Reshaping a Minibinder Against a Rhizobium DUF982 Protein

The surface that this binder covered was a mostly helical patch on a DUF982 domain-containing protein from Rhizobium. It combined nonpolar side chains, including a tryptophan from a loop, with a threonine, a glutamate and a pair of arginines. The binder was an 82-residue miniprotein. All structures here were computer models, and all effects on binding were predicted from them rather than measured.

Target sequence: MKWHTSAEFAPLMLVVSGSEKYKLVATLFQAAEMLTASWPIDDGEEYLIAIRACRNAIHGEIPAQDARAALIRAADEAGISVITVH

Starting binder sequence: SVAAALKAVKALLSEAKKLYQKIKDMKLSDDDKKKYKKMAEEFYKKAKEYEKKFDGMSDDIADAVFMTKFAVNAIKKKVASD

Predicted structure:
């Protein structure tokens, strides 16, 4: 199964509560890495949905934009500020 | 059991995440780089073993294996860049 980790979506800037730094997330790889290595929780409903969405998107089963939408909901659940580009 | 398998994979994930959090802001010596690279390789090998052993048991297990591979990637990236 081919991994589409380079697949891009409209960028997000995420700021974890209590952090002075933001993270730019624009690819499925960056989304999965953020959720896995840098996320403040590990048992939220939206968090788990976002993990599944990233896995499915990387496998090419859903569009990268759907993983992005799931990431935004997981960020809201975790108290992470999200800045979107319009 | 599915529960026991998920617990095993989550334990591996937790270990990989702990290592990454420990080292992400460290200045790594050459000896540290060798040590942590070997640990990451062991985590990856175990993740692949679990992926094969528990294949098809549940999506929760597949998610945990997926996450473990990304946690290992983060460690390898830190070791290579430092």
């Amino acid at each position: 199964m081919k991994w589409h980790t380079s697949a891009e979506f409209a960028p997000l800037m995420l700021v974890v509560s209590g952090s002075e730094k933001y993270k730019l997330v624009a690819t499925l790889f960056q989304a999965a890495e953020m959720l896995t290595a840098s996320w403040p929780i590990d048992d939220g409903e939206e968090y788990l949905i976002a993990i599944r969405a990233c896995r499915n998107a990387i496998h090419g089963e859903i569009p990268a934009q759907d993983a992005r939408a799931a990431l935004i909901r997981a960020a809201d659940e975790a108290g992470i500020s999200v800045i979107t580009v319009h | 059991s599915v529960a026991a398998a998920l617990k095993a994979v989550k334990a591996l994930l937790s270990e990989a995440k702990k290592l990454y959090q420990k080292i992400k802001d460290m200045k790594l010596s050459d000896d540290d780089k060798k040590k942590y690279k070997k640990m990451a390789e062991e985590f990856y090998k175990k993740a692949k073993e679990y992926e094969k052993k528990f294949d098809g048991m549940s999506d929760d297990i597949a998610d945990a294996v997926f996450m473990t591979k990304f946690a290992v990637n983060a460690i390898k990236k830190k070791v290579a860049s430092d």

Helix 3 of the binder supplied most of the starting interface. Its F66 lay against target W3, A32, C54, R55 and I58, and its F70 against target W3, F29, A32, E33, T36 and I58. Binder D59, D60 and D63 formed salt bridges with the target arginines R52 and R55, while Y20 and Q21 reached target A37 from helix 1. Each mutant was made from, and compared with, the best design so far, called the template.

The first mutant combined F70Y and K77N in helix 3, and its predicted affinity was far lower. The changes added a hydroxyl to a ring in largely nonpolar surroundings and removed the lysine that paired with target E33. The mutant could not be placed reliably on the target, so its contacts were unknown, and neither change could be blamed alone.

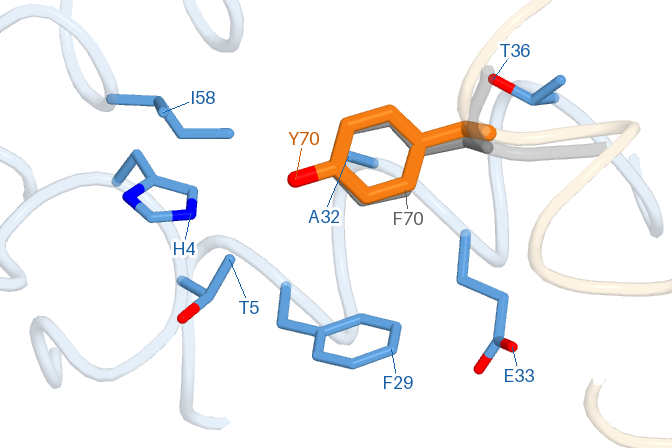
Binder change F70Y, with the old side chain in gray, the new one in orange and target residues, including F29, E33 and T36, in blue. The close-ups each come from a single predicted structure, whose polar contacts are dashed; the description keeps to bonds found in a majority of the models.

With M67I, also in helix 3, computed binding went down. Methionine had rested on target I51. Isoleucine touched both I51 and T36, and binder K77 gained contact with target F29. These added contacts did not explain the loss, although a side chain branched close to the backbone may have fitted this helical position less comfortably.

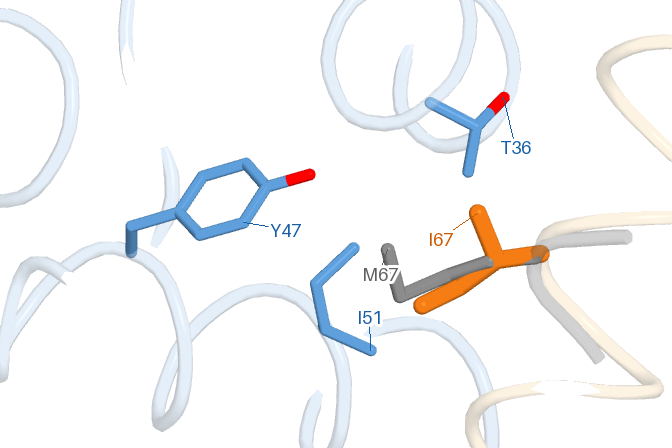
Binder change M67I near target T36, Y47 and I51.

The pair F66E and M67D was predicted to be severely damaging. Carboxylates replaced both the ring lying between target W3 and I58 and the methionine on target I51, and no dependable binding arrangement emerged. Taking charged groups out of water is costly, which probably made this nonpolar patch a poor home for them.

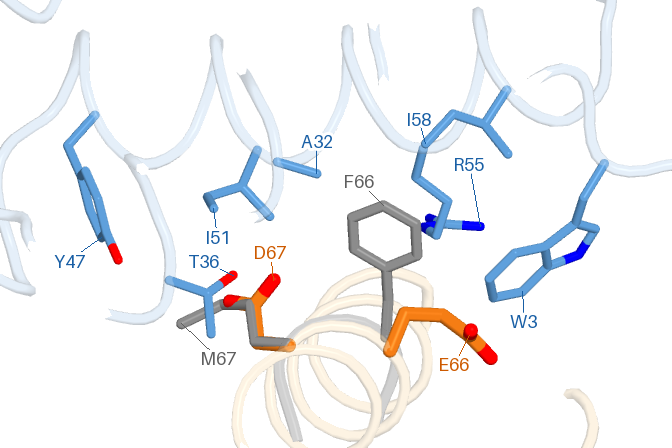
Binder changes F66E and M67D, laid onto the template's pose, near target W3, I51, R55 and I58.

F66R alone also sent computed binding sharply down. The phenylalanine's broad contact with the target gave way to a complex too uncertain to interpret. Arginine would have brought positive charge among nonpolar groups and close to target R55, and either could have been unfavorable.

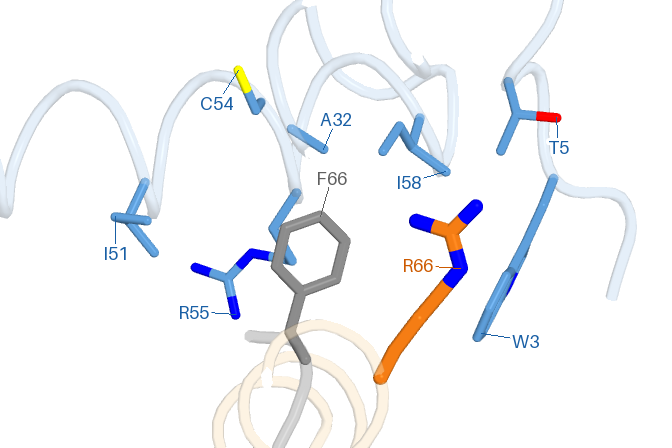
Binder change F66R among target W3, C54, R55 and I58.

F70I was predicted to be advantageous. Isoleucine kept the ring's contacts with target W3, F29, A32, E33 and T36, giving up only I58. A compact aliphatic group apparently fitted this surface better than the larger ring while keeping it covered. This mutant became the template.

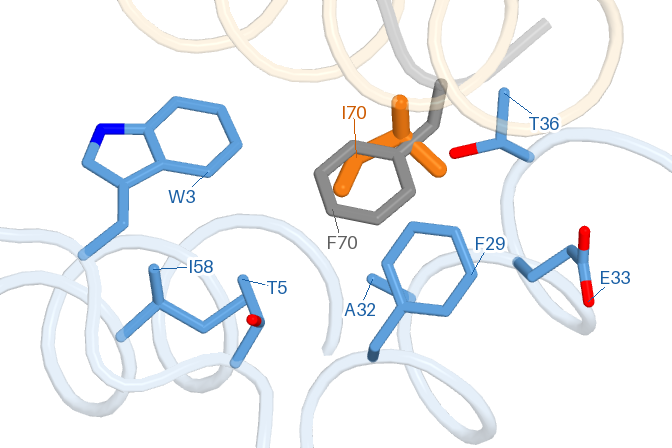
Binder change F70I facing target W3, F29, A32, E33 and T36.

Predicted affinity was lower for F66W. Tryptophan retained the phenylalanine's partners and added target I51, but binder D59 lost its packing against target R52 and its salt bridges to R52 and R55. The bulkier ring may have gained its reach by disturbing the neighboring charge pairs.

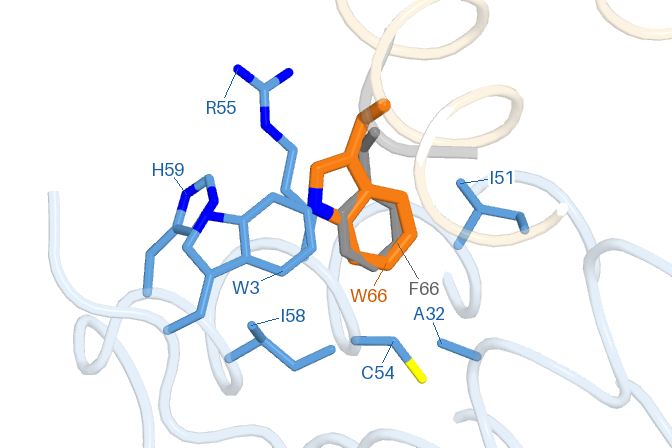
Binder change F66W among target W3, I51, R55 and I58.

In helix 1, Y20N lowered computed binding. Tyrosine had lain against target A37, which the shorter asparagine only grazed, and binder Q21 lost its hydrogen bond to the A37 backbone. The ring probably helped seat this part of the helix so that its neighbor could make that bond.

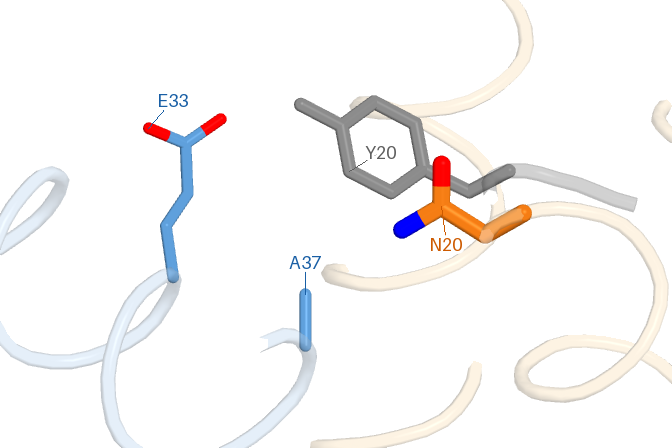
Binder change Y20N near target E33 and A37.

A62Y, in helix 3, was predicted to be damaging. Alanine had scarcely reached target R55, whereas tyrosine pressed against it. However, binder D59 lost both its packing and its salt bridge with target R52, suggesting that the new contact was worth less than those it displaced.

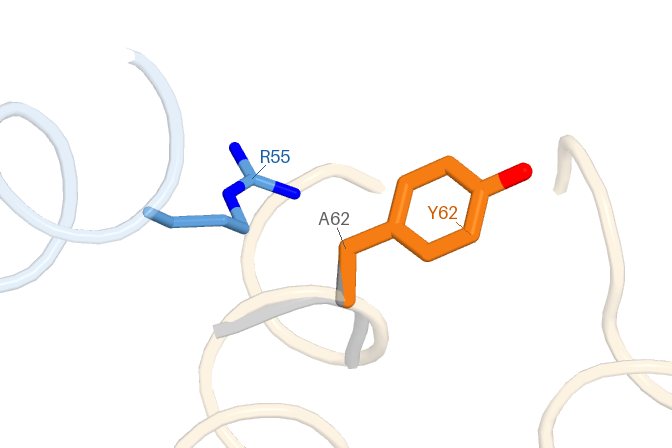
Binder change A62Y beside target R55.

Computed binding fell with F66Y. Tyrosine made a hydrogen bond to the backbone of target R55 and reached I51, but left A32. Elsewhere, binder K77 gained contact with target F29, while binder D59 lost its salt bridge to R55. Accommodating the hydroxyl may have shifted the ring, at a cost that the new hydrogen bond did not repay.

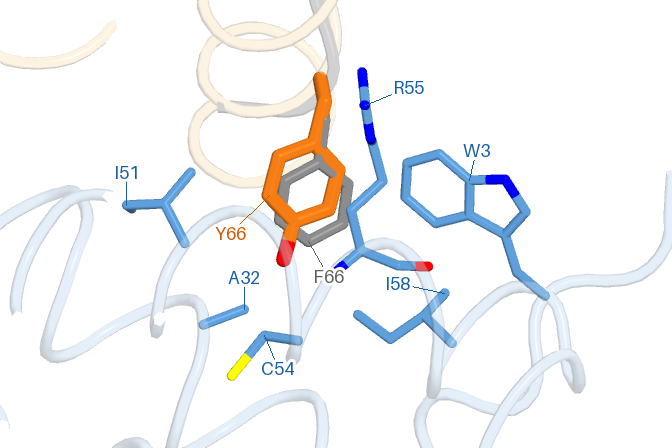
Binder change F66Y among target W3, A32, I51 and R55.

The mutant carrying V65I and A74M in helix 3 had higher predicted affinity. Position 65 made no consistent target contact with either side chain. At 74, alanine had touched target E33, and the longer methionine extended to A37 as well. That extra coverage was a plausible cause, but an effect of I65 within the binder could not be excluded. Both changes joined F70I in the template.

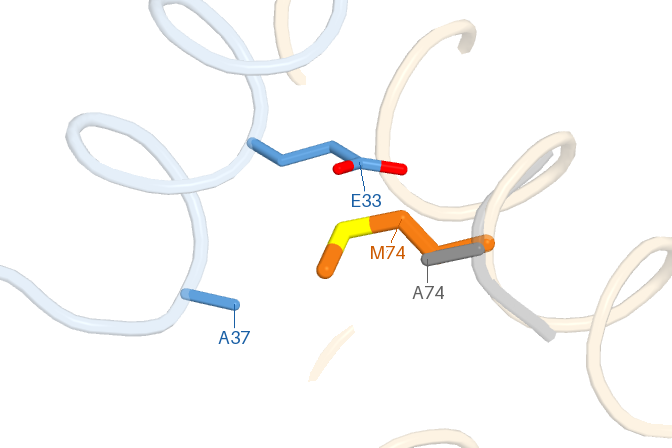
Binder change A74M near target E33 and A37.

Together, D59E and F66W brought computed binding down. In helix 3, glutamate preserved the aspartate's contact with target R52 and its salt bridge to R55. Tryptophan again added target I51, while binder I70 lost touch with target E33. Since the charge pair survived this time, broken salt bridges were probably not the whole difficulty with tryptophan.

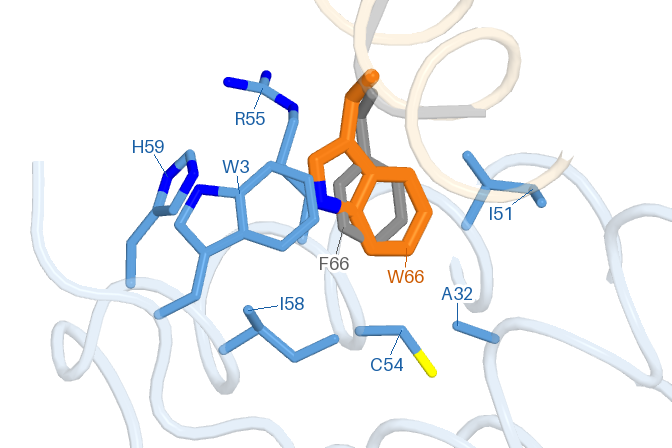
Binder change F66W with target W3, A32, I51, R55 and I58.

Combining F66Y with A71L gave a much lower predicted affinity. Of the phenylalanine's target partners, tyrosine kept only W3 and R55. At 71 in helix 3, alanine had brushed target T36, and leucine merely brushed T36 and A37. Binder Y20 gained a hydrogen bond to target E33 and binder M74 reached target F29, but binder I70 left F29 and D59 let go of both target arginines. The added bulk seemed to have shifted the whole interface.

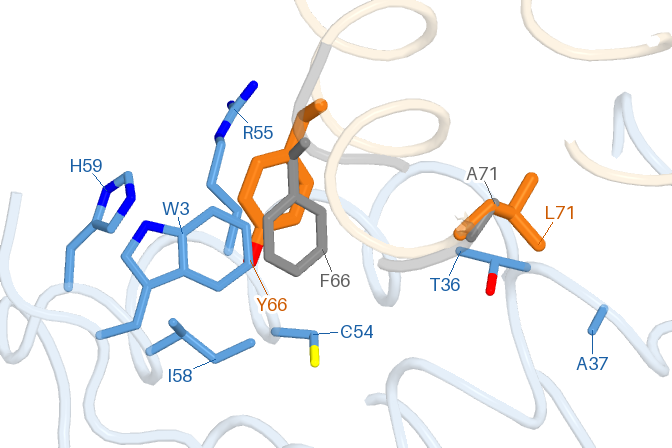
Binder changes F66Y and A71L near target W3, T36, A37 and R55.

I70V was predicted to be tolerated, with binding about unchanged. Valine met the same target residues as isoleucine, and binder K17 settled against target T36. A smaller branched hydrocarbon appeared sufficient here, but it offered no clear gain, and the template kept I70.

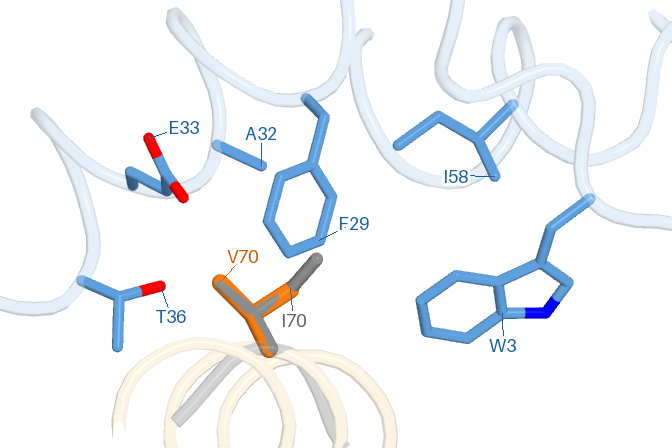
Binder change I70V facing target W3, F29, A32, E33 and T36.

For K17N in helix 1, predicted affinity was lower. Lysine had only skimmed target T36, whereas asparagine formed a hydrogen bond to its backbone and lay against A37. The contacts did not account for this result.

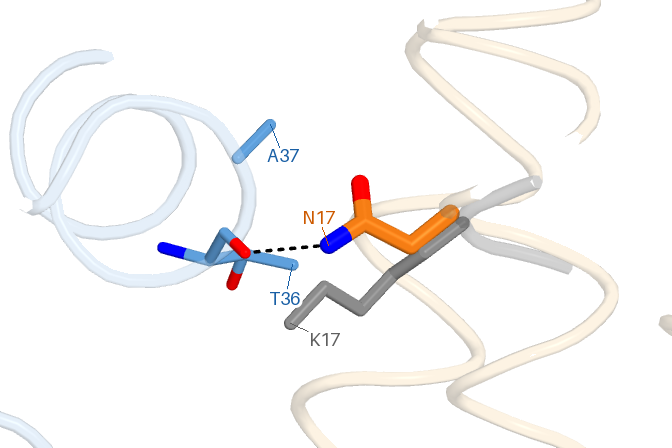
Binder change K17N near target T36 and A37.

I70N was predicted to be damaging. Asparagine touched target T36 and hydrogen-bonded to it, but gave up the isoleucine's contacts with W3, F29, A32 and E33. Binder F66 also lost target A32, and binder N73 lost target F29. Because the small valine had been tolerated, polarity was a likelier problem than size.

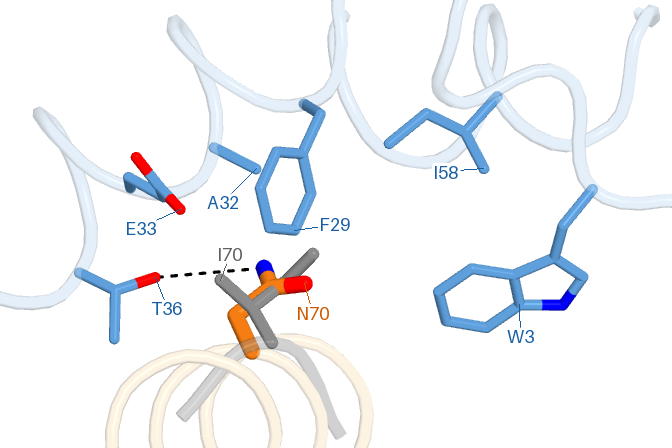
Binder change I70N facing target W3, F29, A32 and T36.

Computed binding went down when D63Y was paired with M67L. In helix 3, tyrosine still lay against target I51 and R52 but could not replace the aspartate's salt bridges to R52 and R55. Those from binder D59 and D60 disappeared too. Leucine kept the methionine's contacts, in this template target T36 and I51, and binder M74 gained T36. The loss of charge pairing was the most likely cause.

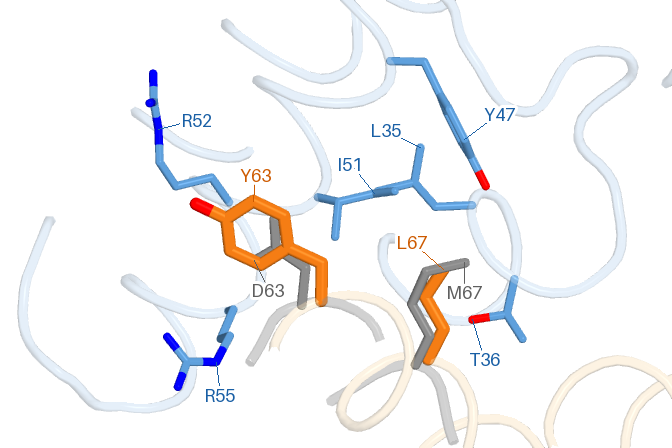
Binder changes D63Y and M67L near target T36, I51, R52 and R55.

A62D left predicted affinity essentially unchanged. In this template alanine rested on target R55, and aspartate made only glancing contact with it. An acid placed near an arginine thus did not automatically yield a salt bridge, and the change was not carried forward.

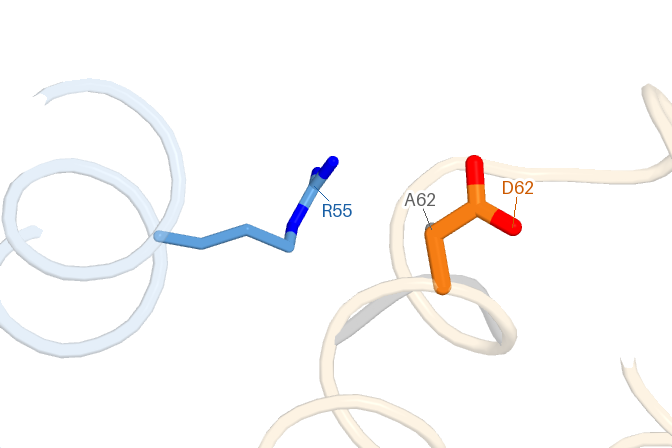
Binder change A62D beside target R55.

On its own, M67L raised computed binding, and the change was kept. Leucine stayed on target I51 but released T36, which binder K17 and M74 now contacted, while binder I70 lost target E33. Leucine favors helices and branches farther from the backbone than isoleucine, which may explain their opposite outcomes, although they were tried on different templates. The result also pointed to D63Y as the harmful member of the earlier pair.

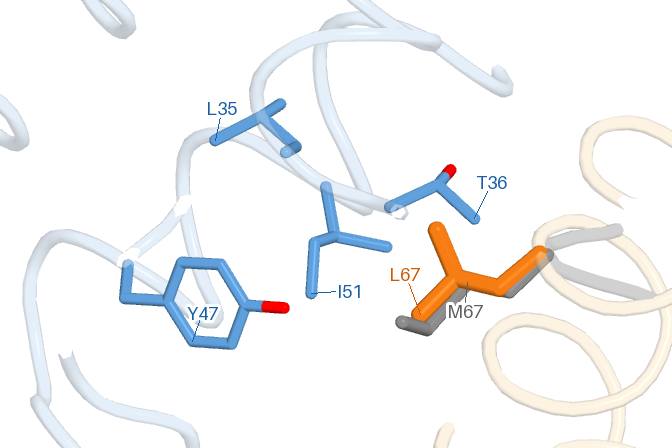
Binder change M67L near target L35, T36, Y47 and I51.

That mutant was the best design overall. It carried V65I, M67L, F70I and A74M, its interface was modelled with confidence, and its predicted affinity was far higher than that of the starting binder.

Final binder sequence: SVAAALKAVKALLSEAKKLYQKIKDMKLSDDDKKKYKKMAEEFYKKAKEYEKKFDGMSDDIADAIFLTKIAVNMIKKKVASD

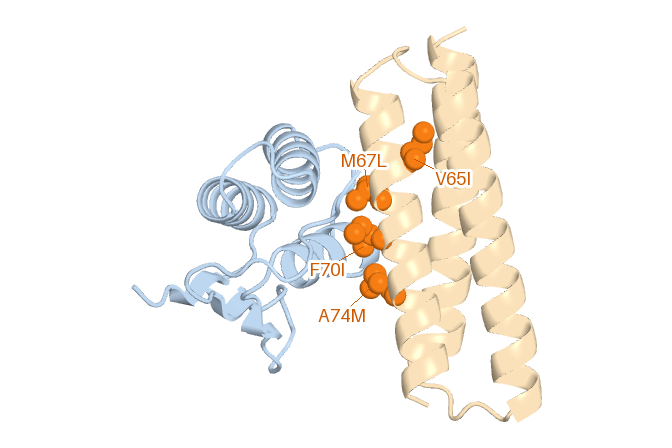
The whole final complex, with the target in pale blue, the binder in pale orange and the side chains that differ from the start as orange spheres.

For this target, the predictions favored a binder with a closely fitted nonpolar center on helix 3. That meant phenylalanine at 66 between target W3 and I58, leucine at 67 on target I51, and isoleucine or valine at 70 against target W3, F29, A32 and T36. Methionine at 74, reaching target E33, T36 and A37, was favored together with isoleucine at 65. Around this center, the preferred designs kept acids at 59, 60 and 63 opposite target R52 and R55, lysine at 77 opposite target E33, and K17, Y20 and Q21 on helix 1 beside target T36 and A37.

The predictions argued against charge or a larger ring at binder position 66, isoleucine at 67, asparagine at 17, 20 or 70, and tyrosine at 62 or, probably, 63. An extra contact or hydrogen bond was not enough to raise computed binding, particularly when it came at the expense of the salt bridges to the target's arginines.